The starting design is a 94-residue minibinder that sits against a LytTr DNA-binding domain-containing protein from Flavobacteriaceae, using its fourth helix, its third strand and nearby loops.

Target sequence: MERSYQNQKINAIQLLNSFNQPNDYVAVSSLDKIELIPTAEIIYCQAEGRYTTFFLLNGNKIISSKNLGEYNTILDPNYFFRIHHSFIINLRHIVKISKKEGYFCEFPNGALLAVAKRRQEDFNKFIKLKE

Starting binder: QDEAEYEFEEFLGGLSDKQRALVRAVLRRAKEVVNENGEPDYSIVDDNGREQYRVTEADARRAIQKVVELVVKEKLTDPDDAIDAFMDFIEDIQ

In silico complex, binder last:
């Protein structure tokens, strides 16, 4: 039988890579697996040393071996914005923006994430374009 | 090295108290480490003290100099702002 497990695995990997478009999924590599995360499920990403932690709507976390800066070039810029050297947020999941005592984005998990002062002007442009 | 340290200390003395605080906040994020060849590198740490980047001494000095230029031009208003700029400059070197 010429159709082997290896051929099916290769085709599945190629299909998964074609689905890893900026708008649909991001492939996250850890030690022993590749996880396809629907970008719509990501609330925000946080730098933790050299690693990136993805916070998901369902309350789960996924840890990537890639640095946050690498995801800044991978994630769809129509929905994701680097608000801080430690955070990339998903516009779709901002619950509230507060400007009374600083500039903060609130998310469904209760996180309050600061928008760095030097990034606020660009962030204002970003959220206006999404309305 | 001794001359560079003396010049930097003199430069800090010419800054306002606010400006010095900004520069010192940035300096606390750069930890000198010795690499495999016995030469100094800098471990650039995140908010929890974990190494986020490793850069050469020359690259660390260049990023610090860029922050100092913004401090002198009064483009940075607080330590968090200075740190964010510094981390951004370091990331751009990578």
């Amino acid at each position: 039988m010429e159709r082997s497990y290896q051929n099916q695995k290769i085709n599945a990997i190629q299909l998964l890579n074609s689905f890893n478009q900026p708008n649909d999924y991001v492939a996250v590599s850890s030690l022993d697996k590749i996880e396809l995360i629907p970008t719509a499920e990501i609330i925000y990403c946080q730098a933790e040393g050299r690693y990136t932690t993805f916070f998901l709507l369902n309350g789960n976390k996924i840890i990537s071996s890639k640095n946050l800066g690498e995801y800044n070039t991978i994630l769809d810029p129509n929905y994701f914005f680097r608000i801080h050297h430690s955070f990339i947020i998903n516009l779709r999941h901002i619950v509230k923006i507060s400007k009374k005592e600083g500039y903060f984005c609130e998310f469904p998990n209760g996180a309050l994430l600061a928008v760095a002062k030097r990034r606020q002007e660009d962030f204002n442009k970003f959220i206006k374009l999404k309305e | 090295q001794d001359e560079a340290e003396y010049e930097f200390e003199e430069f800090l003395g010419g800054l306002s108290d606010k400006q010095r605080a900004l520069v010192r906040a940035v300096l606390r994020r750069a930890k000198e480490v010795v690499n495999e060849n016995g030469e100094p590198d800098y471990s650039i740490v995140d908010d929890n003290g974990r190494e986020q980047y490793r850069v050469t001494e020359a690259d660390a000095r260049r990023a610090i100099q860029k922050v100092v230029e913004l401090v002198v031009k009064e483009k940075l208003t607080d330590p968090d702002d200075a740190i964010d700029a510094f981390m951004d400059f370091i990331e751009d070197i990578q």

All structures and binding outcomes here are computed, not measured. On helix 4, the binder's D81, D84, D88 and E91 face the target's R118, R119, H85 and R82, while A85 and M87 pack against target R118 and H85, respectively. The preceding loop holds target K117 through T77 and D78. Elsewhere, the binder's D46, E51 and Q52 meet the target loop carrying G49 and R50.

Swapping in R50->K + E51->R is predicted to leave a much weaker binder. The binder's R50 only grazes target E48 and G49, but its E51 forms a salt bridge with target R50. The mutant has no reliable pose. Putting arginine opposite arginine is a plausible cause, though the substitutions are not separated.

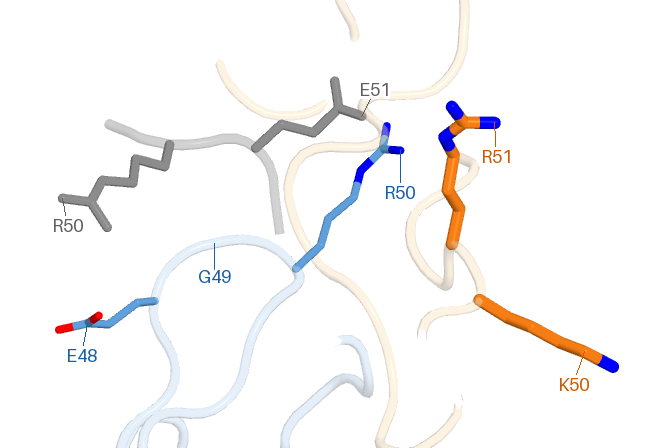
R50->K + E51->R overlaid on the earlier pose near target E48, G49 and R50, with old side chains gray, new ones orange and target residues blue. Dashes in these pictures mark polar contacts in a single prediction; the description keeps to bonds found in a majority of the models.

Within the binder, D81->N sharply decreases predicted affinity. This helix 4 aspartate hydrogen-bonds to the backbone of target R118, and with asparagine no convincing complex emerges. The shape is nearly the same, so the negative charge probably matters beside target K117 and R118.

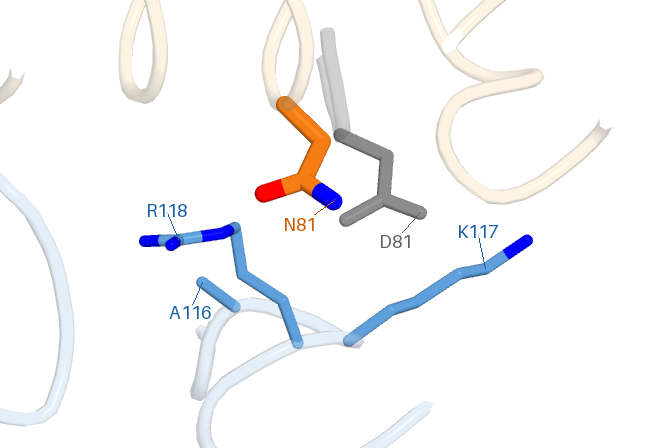
D81->N overlaid on the earlier pose, with target A116, K117 and R118.

D47->E is expected to weaken the complex greatly. The binder's loop aspartate lies at the fringe of target H84, H85 and S86, and the mutant fails to dock reliably. The charge is unchanged, so the extra length may be awkward, but such faint contacts hardly explain the loss.

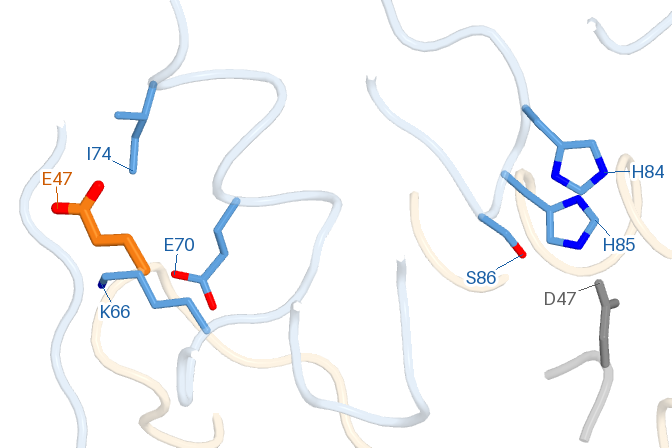
D47->E overlaid on the earlier pose, near target H84, H85 and S86.

The Q52->T + D88->Y mutant will presumably bind far more weakly than the baseline. On strand 3, threonine rests against target G49 as glutamine does. On helix 4, tyrosine hydrogen-bonds to target N72 and R119 and packs against R82 and R119, but gives up the aspartate's salt bridges to R118 and R119. I suspect the new contacts cannot repay that lost charge pairing.

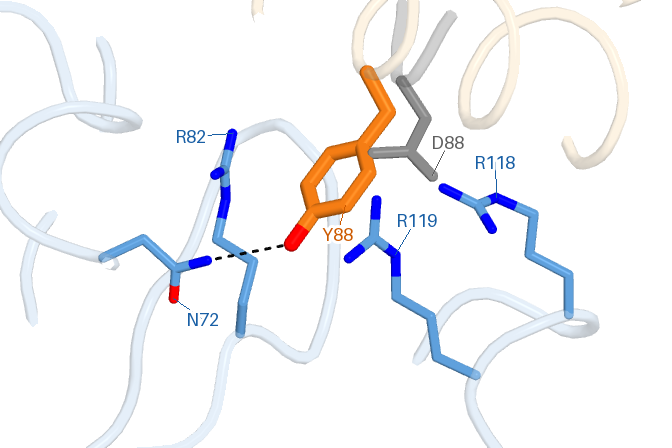
D88->Y with target N72, R82, R118 and R119.

If T77->I were made, predicted binding would be badly compromised. The binder's loop threonine hydrogen-bonds to target K117, and isoleucine, though similarly branched, has no hydroxyl to offer. That may be why the mutant finds no dependable pose.

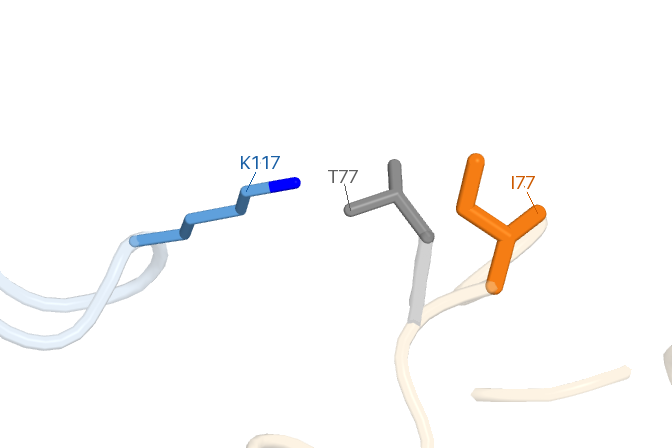
T77->I overlaid on the earlier pose, beside target K117.

Swapping in D78->E + D84->G should, by prediction, give a far weaker binder. The binder's D78 pairs with target K117, while D84 hydrogen-bonds to target H85, lies against A116 and forms salt bridges with R118 and R119. No credible complex remains. Glutamate keeps its charge, whereas glycine removes a well-connected side chain and may loosen helix 4, making it the likelier culprit.

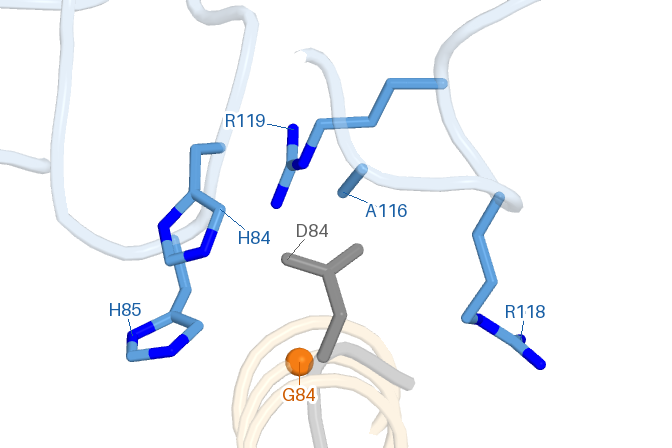
D84->G with target H84, H85, A116, R118 and R119.

The E91->Q substitution greatly lowers the binder's computed affinity. The helix 4 glutamate packs against target G69 and forms a salt bridge with R82, whereas glutamine only brushes target A47, N67, R82 and H85. Extra packing by the binder's D81 and D84 does not appear to make up for the missing charge.

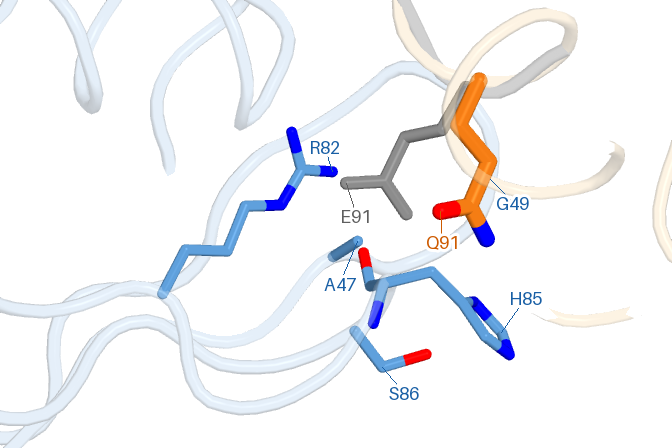
E91->Q, with the old binder overlaid on the new pose, near target A47, R82 and H85.

E91->P is expected to destabilize the complex severely, and the model offers no trustworthy pose. Proline cannot form the salt bridge to target R82, and its ring may also distort the binder's helix.

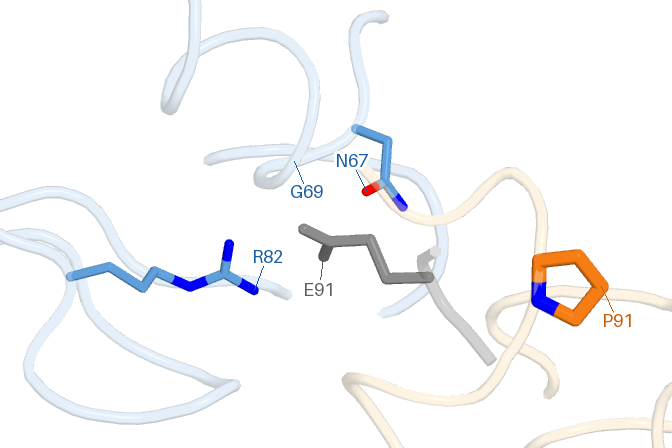
E91->P overlaid on the earlier pose, with target N67, G69 and R82.

The E91->T mutant will presumably bind much less well than the baseline, and it too lacks a settled pose. Threonine is polar but short and neutral. Since glutamine, proline and threonine all lose, the simplest reading is that target R82 needs an acidic partner.

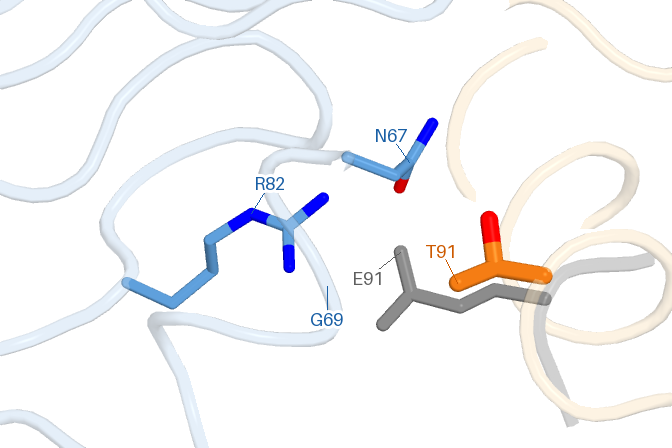
E91->T overlaid on the earlier pose, with target N67, G69 and R82.

With A60->L, modelled binding is improved, and this mutant becomes the baseline. Neither alanine nor leucine at this helix 3 position makes lasting contact with the target, so the interface does not explain the gain. Leucine might stabilize the binder's own fold.

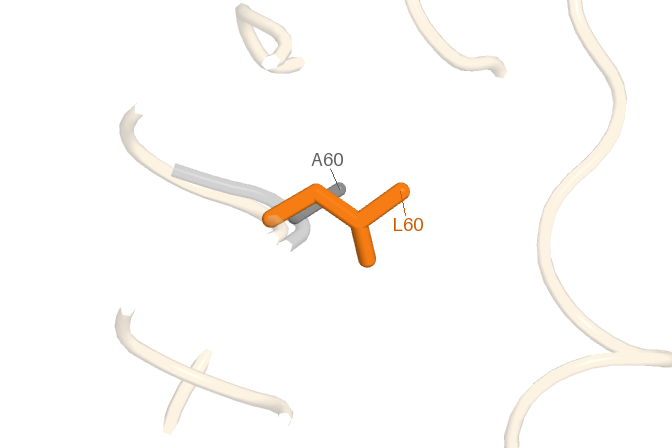
A60->L, with no target residue close enough to be drawn.

Swapping in E51->M is predicted to leave about as good a binder, and the baseline stays. The binder's loop keeps its backbone hydrogen bond to target R50 but loses the salt bridge. An unfavorable approach of the binder's R54 to that same arginine also disappears, so the effects may cancel. Charge at position 51 seems dispensable.

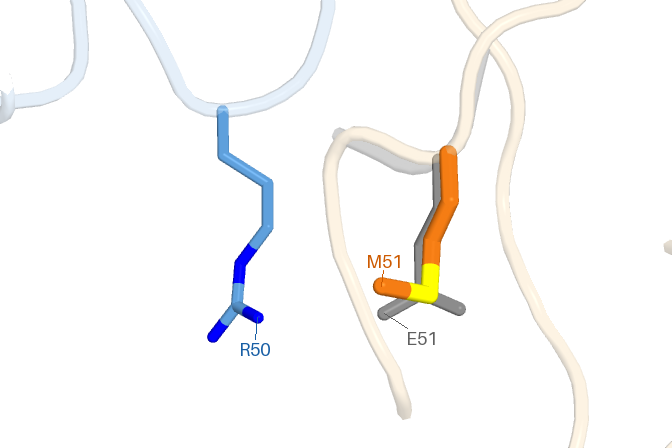
E51->M beside target R50.

Within the binder, Q52->W + D84->Q steeply reduces predicted affinity. Tryptophan extends the packing from target G49 to A47 and H85. Glutamine at 84 hydrogen-bonds to target H84 and the H85 backbone, but the salt bridges to R118 and R119 are gone, as is the packing of the binder's D81 against R118. Losing hold of the arginines probably outweighs the added surface, although tryptophan could share the blame.

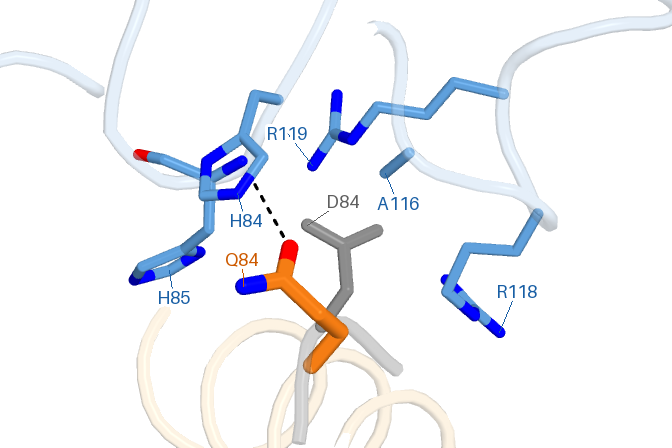
D84->Q with target H84, H85, A116, R118 and R119.

D47->A is expected to leave the complex about as stable, and is not carried forward. In this baseline the binder's aspartate hydrogen-bonds to target H85, while alanine makes no persistent contact. That bond seems to be worth little, which suggests the earlier glutamate suffered from its added length.

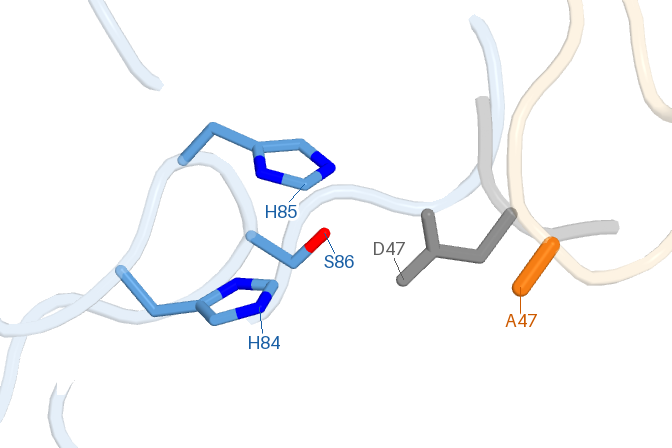
D47->A near target H84, H85 and S86.

The Q52->H + D84->T mutant will presumably bind far more weakly than the baseline. With no reliable pose, neither the binder's packing on target G49 nor its network around H85, R118 and R119 can be traced. Every replacement of D84 has removed its charge and fared badly, though always alongside another substitution.

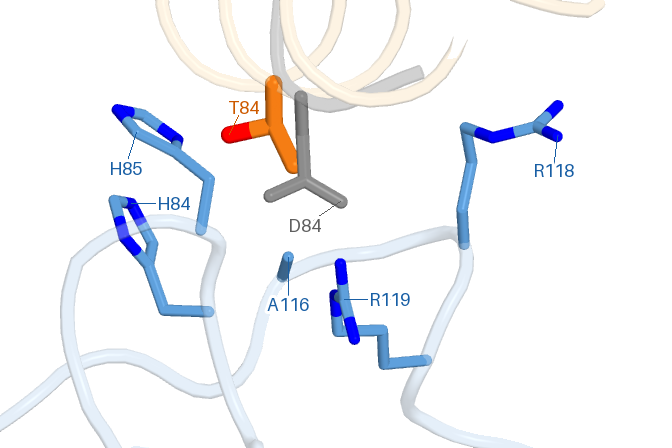
D84->T with target H84, H85, A116, R118 and R119.

If Y53->H were made, binding would probably be heavily compromised, as the model cannot place the mutant with confidence. This strand 3 tyrosine lies against target N67 in the starting design but only skims target R82 in the baseline. So little contact does not account for the result; perhaps the larger ring supports the binder's own structure.

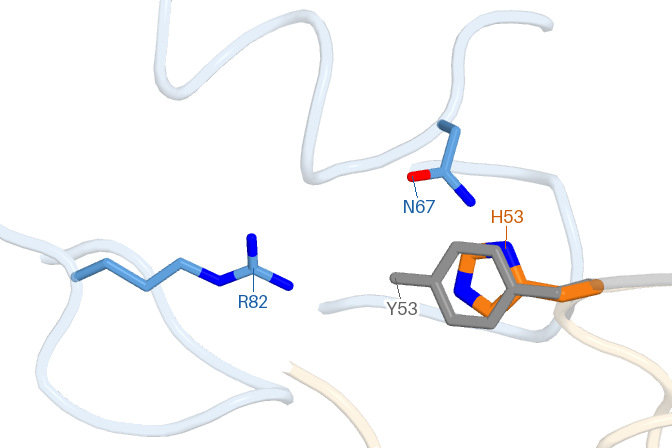
Y53->H overlaid on the earlier pose, with target N67 and R82.

Swapping in Q52->M + R62->E is predicted to make a stronger binder, and both substitutions join A60->L in the baseline. Methionine lies against target G49 as glutamine does, and position 62, on helix 3, has no stable target contact before or after. A flexible, nonpolar side chain may suit the exposed glycine, or a more negative binder may suit this basic surface. The credit cannot be assigned to either.

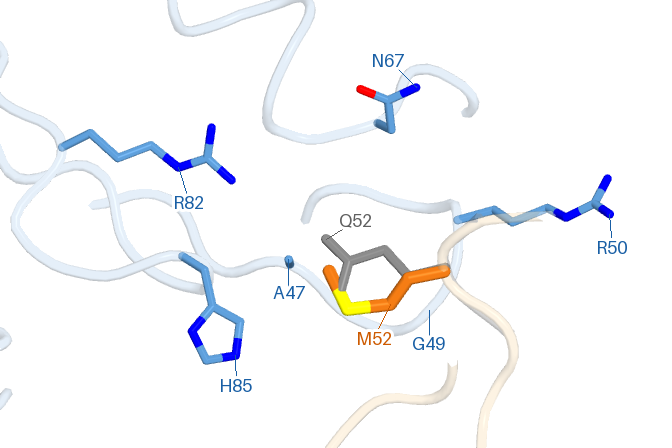
Q52->M with target A47, G49, R50 and H85.

The D46->L + E91->Q pair greatly decreases computed affinity. The binder's loop D46 hydrogen-bonds to the backbone of target G49, whereas leucine merely grazes H85. Glutamine at 91 packs against target N67 and L68 and hydrogen-bonds to R82 and the G69 backbone, but forms no salt bridge. The binder shifts, parting its E51 from target R50 and moving its M52 from G49 to A47. E91->Q was already costly alone, so the share due to leucine is unknown.

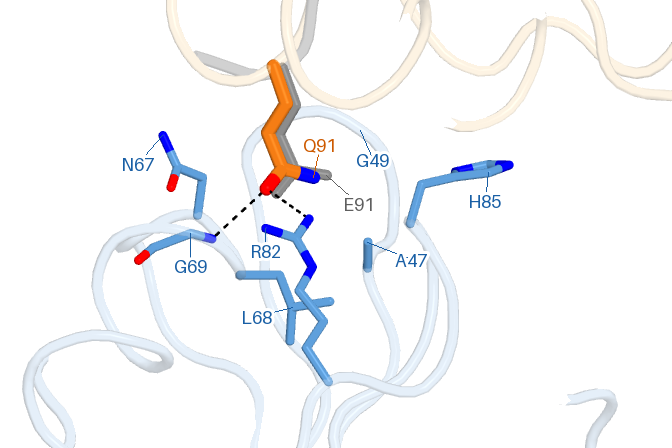
E91->Q, with the old binder overlaid on the new pose, near target N67, L68, G69 and R82.

M52->Q + D81->I is expected to weaken the complex a great deal. The restored glutamine still rests on target G49. Isoleucine keeps the packing against target K117 but loses the aspartate's packing and backbone hydrogen bond with R118. The pose moves, and the binder's T77 lets go of K117. Since earlier baselines tolerate glutamine and D81->N was damaging alone, position 81 is the likelier cause.

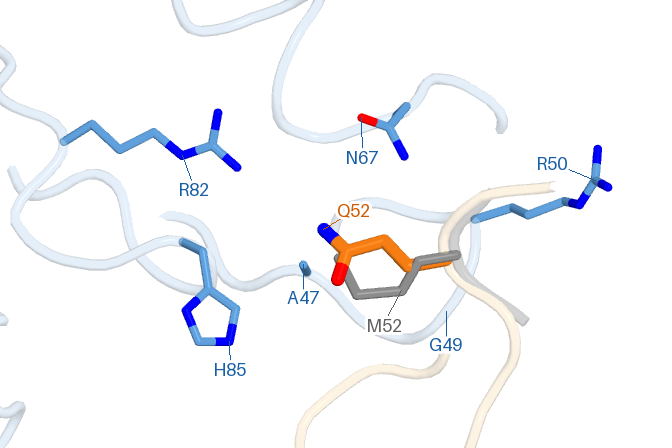
M52->Q with target A47, G49, R50 and H85.

The best design overall therefore carries Q52->M + A60->L + R62->E. It has a confidently modelled interface and is predicted to bind far better than the start.

Final binder: QDEAEYEFEEFLGGLSDKQRALVRAVLRRAKEVVNENGEPDYSIVDDNGREMYRVTEADLREAIQKVVELVVKEKLTDPDDAIDAFMDFIEDIQ

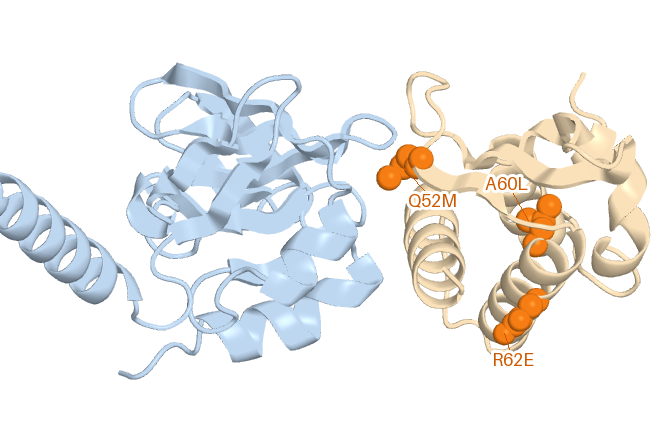
The whole final complex, with the target pale blue, the binder pale orange and side chains that differ from the start as orange spheres.

For this target, the predictions favor an acidic helix laid along its basic patch. The clearest requirements are the binder's D81 at the backbone of target R118 and its E91 opposite R82. D84 and D88 also look worth keeping against target H85, R118 and R119, though they were changed only in combination. Target K117 appears to want the hydroxyl of binder T77, with acidic D78 alongside.

Around target G49, the favored design keeps D46 for its backbone hydrogen bond, methionine at 52 for packing and tyrosine at 53. Binder position 47 tolerates alanine but not glutamate, and 51 tolerates methionine, while arginine there is suspect. Away from the interface, leucine at 60 helps, and glutamate at 62 may. Above all, the predictions argue against trading the helix 4 carboxylates for neutral side chains, even ones that bring new hydrogen bonds or packing.